# Shaping a helical minibinder against a DUF2007 protein

The target is a DUF2007 domain-containing protein from unclassified Flavobacteriaceae: MPHNFVLIYRGSLINVMSLSDALSTKGIVPIVKDPQESARLAGFASMTQQQTLWVHKSEEQQALQSLKSLAL

The starting design is a 73-residue minibinder: PREKQIRKMLSILERLGLRASKSGGKVSFEQNFEIFMKLAEELREMAASDDEVLKEVDDSDKKIKEAFREFNQ

The predicted pose of the binder on its target:
């Protein structure tokens, strides 16, 4: 994870992409990561298929406001 | 079929992948490209054998790959 990025949301890829879309209307371009990639590559059974959405620290409060206004 | 949800996600995919030209910067677009491709793959799986929807997913996928290639030039 790049330095100074903070976690905003963890959830399904569909929901993460919806939040990404809302953030982009405010000029925020988040980073989306799959924390289960290592487990999948190592052959572990999929236990959860969740993605994480991260934004730069300076964008944290605006991103949290956008997340709050979505009904996820 | 989940055709309506797929088309909504294709619209989001294209908007984020083609028009996220704002200064989230080159690094953010490159880091998210793999996730854009994962979303396209999930949408193909949701489309199953619906050839019309599959073509729509493939068309969006091509546009994003072209945008990524141009972005790196």
């Amino acid at each position: 994870m790049p330095h100074n990025f903070v976690l905003i949301y963890r959830g399904s890829l569909i929901n993460v992409m919806s939040l990404s879309d809302a953030l982009s209307t405010k000029g925020i371009v988040p980073i989306v990561k799959d924390p289960q990639e290592s487990a999948r590559l190592a052959g572990f059974a999929s236990m959860t298929q969740q993605q994480t959405l991260w934004v730069h620290k300076s964008e944290e409060q605006q991103a949290l406001q956008s997340l709050k206004s979505l009904a996820l | 079929p989940r055709e309506k949800q797929i088309r909504k996600m294709l619209s989001i995919l294209e908007r984020l992948g083609l028009r996220a030209s704002k200064s989230g910067g080159k690094v953010s677009f490159e880091q998210n490209f793999e996730i854009f491709m994962k979303l396209a793959e999930e949408l193909r799986e949701m489309a199953a054998s619906d050839d019309e929807v599959l073509k729509e997913v493939d068309d969006s996928d091509k546009k994003i790959k072209e945008a990524f290639r141009e972005f790196n030039q």

The site centers on a target helix bearing hydrophobic L13, I14 and M17, followed by polar S20 and D21. Nearby lie target V32, on a strand, and D34, in a loop. The binder meets this surface with its first two helices.

All structures, and all judgments of whether a substitution helps binding, are computed rather than measured. Below, residues belong to the binder unless labeled as the target's.

## 1. Q5L + N32Y + K38M

Predicted affinity is lower with Q5L + N32Y + K38M. Q5 and N32 only graze the target, whereas K38, on helix 2, forms a salt bridge with target D34 while lying near target R40. Methionine removes both the attraction and the possible repulsion. The variant cannot be placed reliably, so its contacts are unknown.

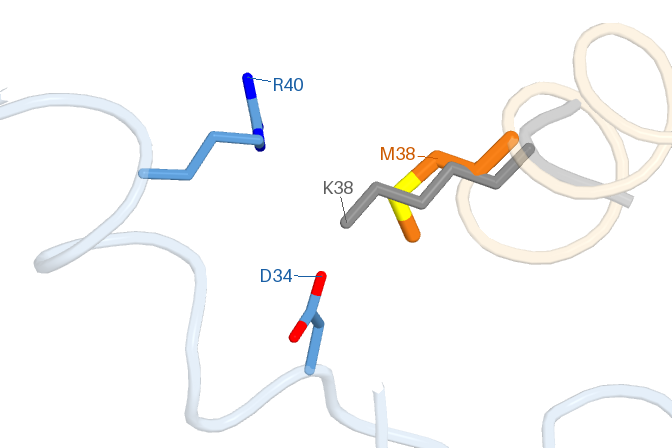
K38M overlaid on the earlier pose near target D34 and R40, with the old side chain gray, the new orange and target residues blue. Dashes in these pictures mark polar contacts in a single prediction; a bond that most other predictions lack is treated as absent in the text.

## 2. K8H + S11G + E34N

K8H + S11G + E34N gives higher predicted affinity and becomes the best design so far. Positions 8 and 11 make no stable contact before or after. E34 on helix 2 sits near target E37, so neutral asparagine may help by relieving repulsion, although its effect is not isolated.

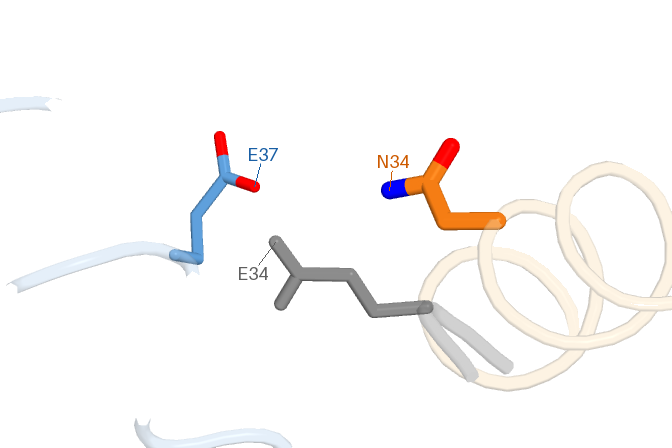
E34N beside target E37.

## 3. R15I + F36W + E42K

With R15I + F36W + E42K, predicted affinity is much lower. Isoleucine cannot keep R15's salt bridge to target D21, tryptophan adds bulk against target M17, and lysine reverses the charge beside target L13. Any of these could explain why no dependable binding mode emerges.

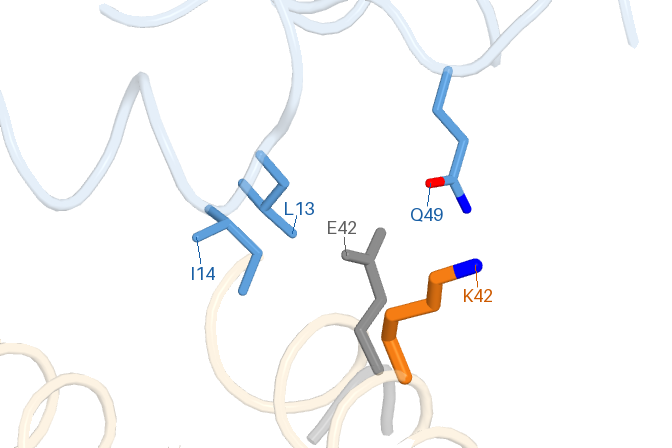
E42K on the earlier pose, with target L13, I14 and Q49.

## 4. R15F + L16H + F36D

R15F + L16H + F36D sharply lowers predicted affinity and leaves the binder's placement uncertain. The charge that pairs R15 with target D21 disappears, and L16, resting against target S20 and D21, becomes more polar. Aspartate at 36 probably suits greasy target M17 poorly, since burying a charge is costly.

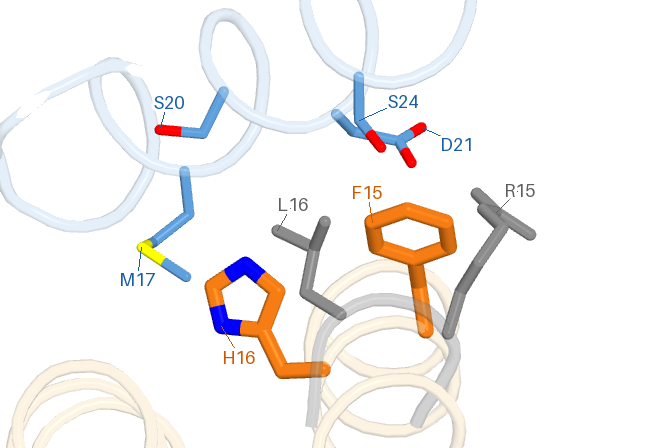
L16H and R15F on the earlier pose, with target M17, S20, D21 and S24.

## 5. R7K + I35Q + A48K

Predicted affinity is far lower for R7K + I35Q + A48K. Of the original residues, only I35 contacts the target consistently, covering its M17 and V32. A polar amide may fit poorly in this setting, but there is no trustworthy complex to confirm it.

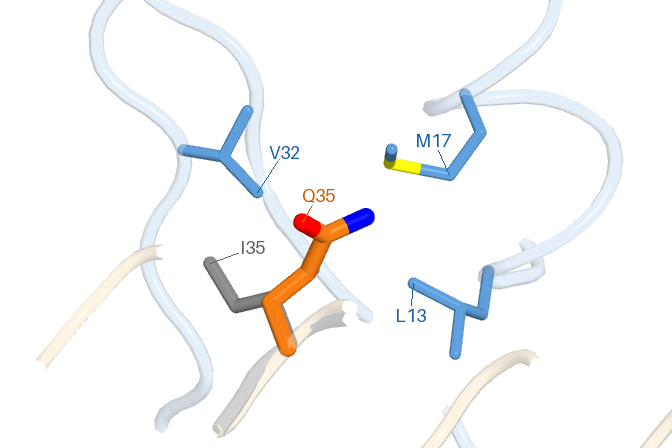
I35Q on the earlier pose, with target L13, M17 and V32.

## 6. K26I + L39I + E42R

K26I + L39I + E42R also has much lower predicted affinity. K26 merely brushes target V29, but L39 nestles against target L13 and M17, and E42 against target L13. Isoleucine branches nearer the backbone than leucine and may spoil that fit, while arginine reverses a charge. The new contacts are unresolved.

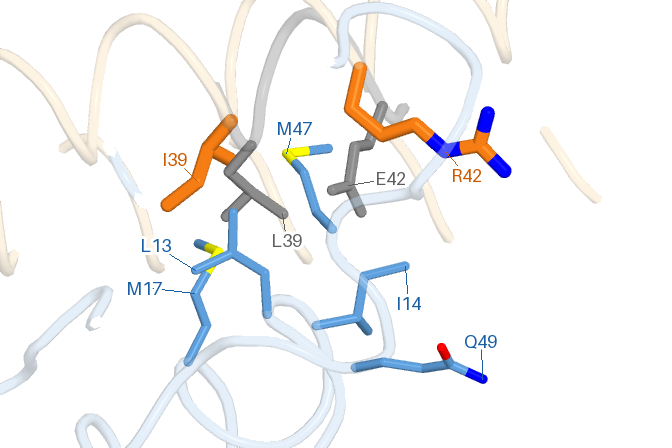
E42R and L39I near target L13, I14 and M17.

## 7. Q5Y + V27F + E42L

Q5Y + V27F + E42L lowers predicted affinity. Y5, like glutamine, only skims target I14, and position 27 stays unengaged. L42 rests on target I14 where glutamate met target L13, while R19 gains packing against target S24. These contacts do not clearly explain the loss.

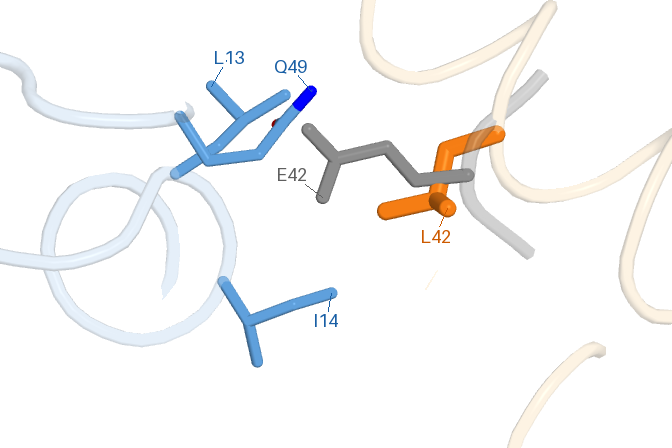
E42L near target L13, I14 and Q49.

## 8. M9Y + R19P + L43F

For M9Y + R19P + L43F, predicted affinity is much lower, with no reliable docking. Rigid rings replace M9, which lies against target I14, and L43, which just reaches it. Proline cannot supply R19's hydrogen bond to target S24 and may also distort helix 1.

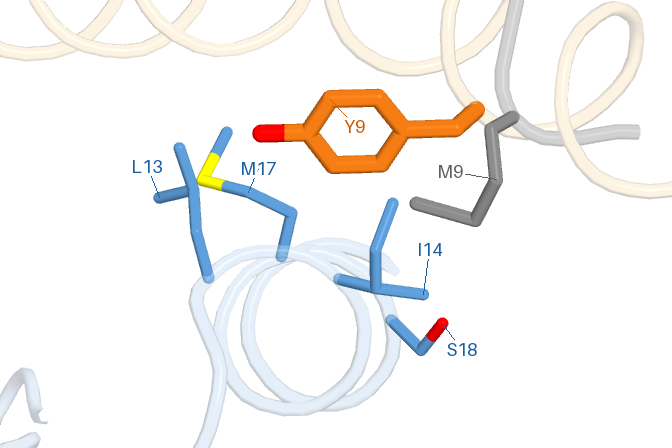
M9Y on the earlier pose, with target L13, I14, M17 and S18.

## 9. M9L + I12N + V27M

M9L + I12N + V27M yields far lower predicted affinity and an uncertain complex. I12 on helix 1 spans target M17, S18 and D21, and asparagine offers less nonpolar surface there. Leucine may also alter the fit of position 9 against target I14. V27 has no regular contact to lose.

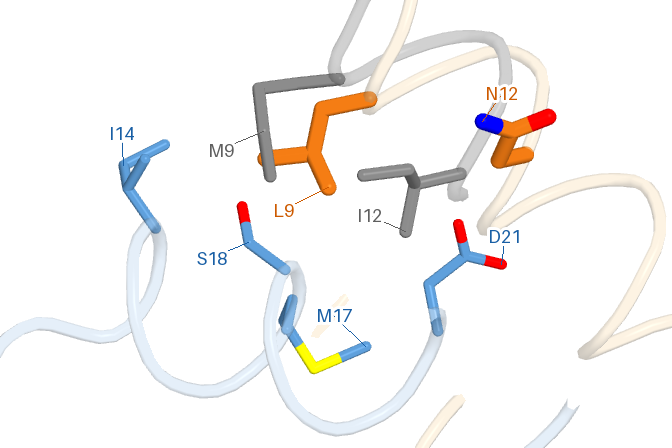
M9L and I12N on the earlier pose, with target I14, M17, S18 and D21.

## 10. I12N + L16Q + L39W

Predicted affinity is again much lower with I12N + L16Q + L39W. Amides replace the hydrophobic side chains through which helix 1 meets target M17, S20 and D21, and a large indole replaces leucine beside target L13. Lost packing and crowding are plausible, though the bound geometry is unsettled.

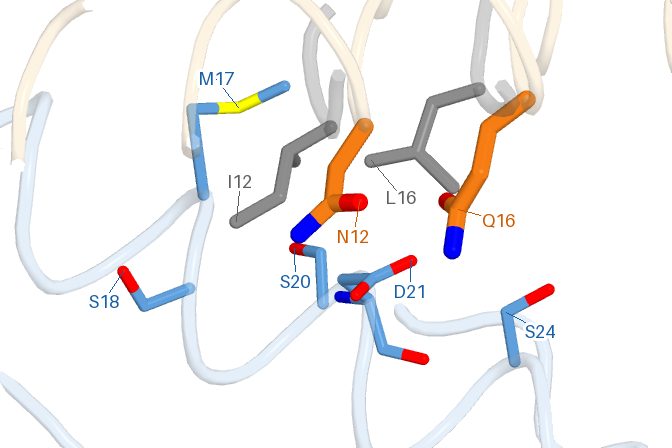
L16Q and I12N on the earlier pose, with target M17, S18, S20 and D21.

## 11. R19Y + G25V + F36V

R19Y + G25V + F36V greatly lowers predicted affinity. It replaces the arginine bonded to target S24, restricts a loop glycine outside the interface and shrinks a side chain covering target M17. Without a credible pose, effects on folding and contact cannot be separated.

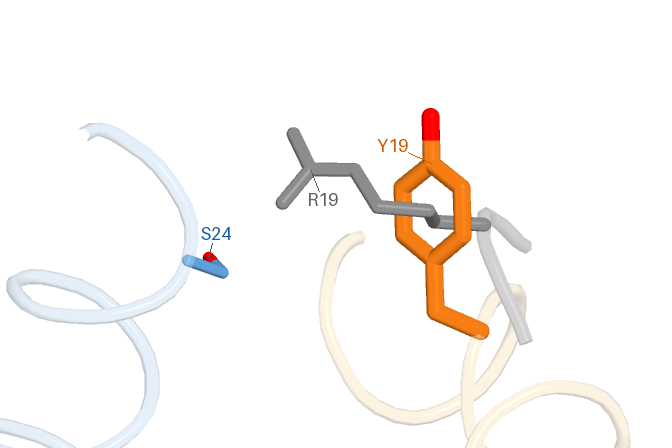
R19Y beside target S24.

## 12. Q5L + L18A + K38M

Q5L + L18A + K38M has lower predicted affinity. Position 5 loses its faint touch on target I14, and position 18 remains unengaged. M38 preserves lysine's packing against target L13 but not its salt bridge to target D34. Variant 1 suggests a similar cost, but it shares both Q5L and K38M, so neither is singled out.

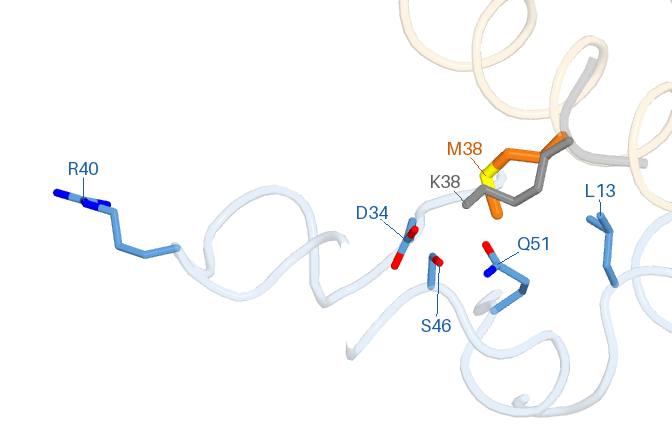
K38M near target L13, D34 and R40.

## 13. L16Y + V27L + L39F

L16Y + V27L + L39F leaves predicted affinity about unchanged and is not kept. Position 16 moves from target S20 and D21 to target M17, while L27 grazes target I31 and V32. F39 keeps leucine's partners and adds target I14, but F36 loses target M17. Gains and losses may cancel.

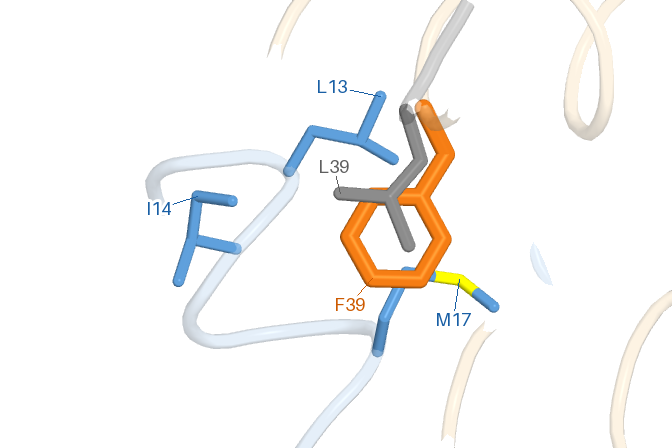
L39F with target L13, I14 and M17.

## 14. K26R + K38T + L39I

Much lower predicted affinity follows K26R + K38T + L39I, and no convincing pose emerges. Peripheral position 26 keeps its charge, but threonine cannot reproduce K38's salt bridge to target D34. Adjacent β-branched residues may also weaken helix 2 where it meets target L13 and M17.

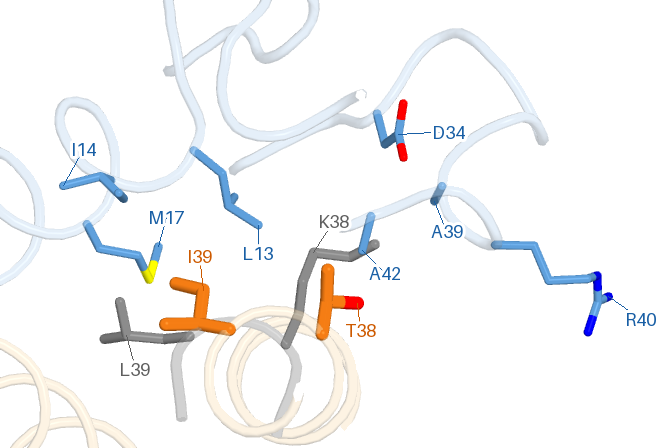
K38T and L39I near target L13, M17 and D34.

## 15. V27W + K38Y + E42H

With V27W + K38Y + E42H, predicted affinity is far lower. V27 has no stable target partner, but K38 and E42 both lean on target L13. Rings may fit there less readily than flexible chains, and tyrosine lacks the charge to pair with target D34. Where they settle is unclear.

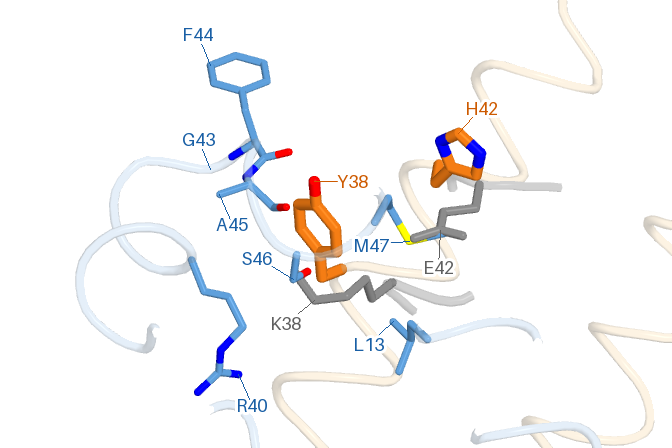
K38Y and E42H near target L13, R40 and M47.

## 16. K22N + S28T + D61E

Predicted affinity is higher with K22N + S28T + D61E, now the best design so far. These positions lie on helices 1, 2 and 3, respectively, and none engages the target steadily before or after. The contacts do not explain the gain.

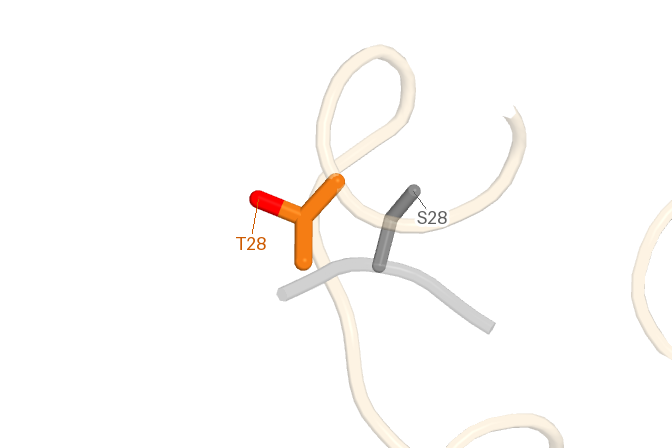
S28T, with no target residue close enough to draw.

## 17. N32Y + I35Q + E56K

N32Y + I35Q + E56K brings higher predicted affinity and is carried forward. Where N32 had no stable contact, tyrosine lies against target S24 and V29 and hydrogen-bonds to that serine. Q35 retains packing against target M17 and V32, adding hydrogen bonds to target S20 and the backbone of target P30. Position 56 stays off the interface.

The binder also shifts. H8 gains a hydrogen bond to target S18, L16 leaves target S20 and D21 for target M17, and R19 trades its hydrogen bond to target S24 for a salt bridge with target D21. N32Y and I35Q each appeared in a poorer variant earlier, so they may depend on each other or on the surrounding sequence.

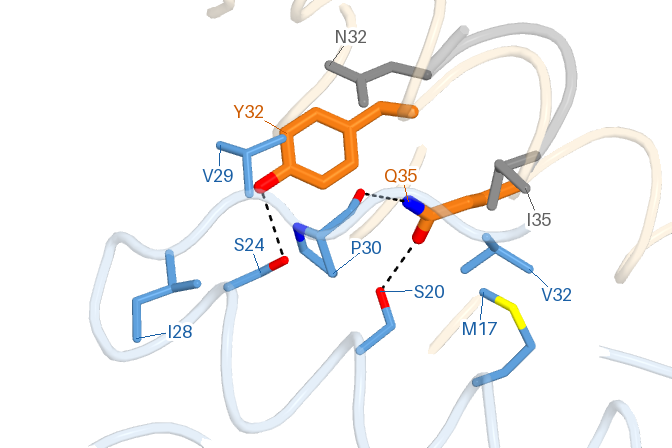
I35Q and N32Y near target M17, S20, S24, V29, P30 and V32, with the old binder overlaid on the new pose.

## 18. L16S + Q35N + E42D

L16S + Q35N + E42D makes predicted affinity much lower and the placement unreliable. Every substitution shortens a side chain. Serine may fall short of target M17, asparagine of target S20 and P30, and aspartate of target L13, suggesting that reach matters alongside chemistry.

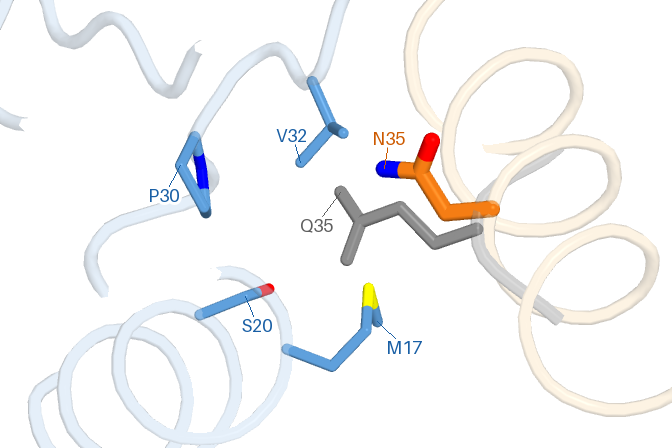
Q35N on the earlier pose, with target M17, S20, P30 and V32.

## What the target wants

The best design overall is variant 17, which includes the substitutions of variants 2 and 16 and has far higher predicted affinity than the start: PREKQIRHMLGILERLGLRASNSGGKVTFEQYFNQFMKLAEELREMAASDDEVLKKVDDSEKKIKEAFREFNQ

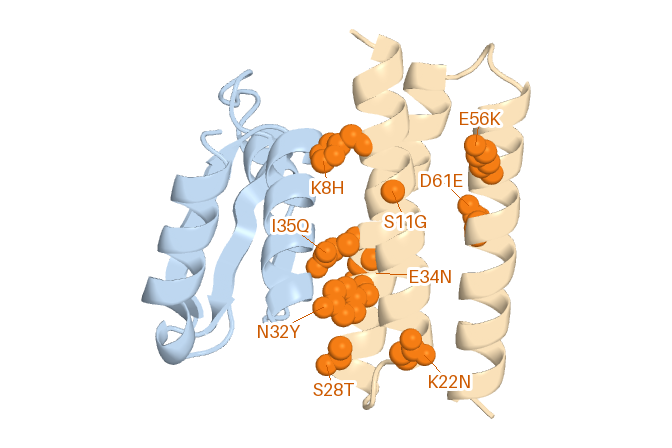
The final complex, with the target pale blue, the binder pale orange and side chains changed from the start as orange spheres.

The predictions favor a hydrophobic center: M9 against target I14, and I12, L16 and L39 around target M17. Long, flexible K38 and E42 cover target L13, although K38's earlier salt bridge is absent from the final interface.

Around this center, they favor polar groups with sufficient reach. R15 and R19 pair with target D21, H8 bonds to target S18, and Y32 and Q35 combine packing with hydrogen bonds to target S24, S20 and the P30 backbone.

They disfavor variants with small or polar residues at 12 and 16, no positive charge at 15, isoleucine at 39, or shortened chains at 35 and 42. Aromatics at 16 and 39 can be tolerated, without evident gain. Because substitutions were always tested in groups, these preferences remain inferences.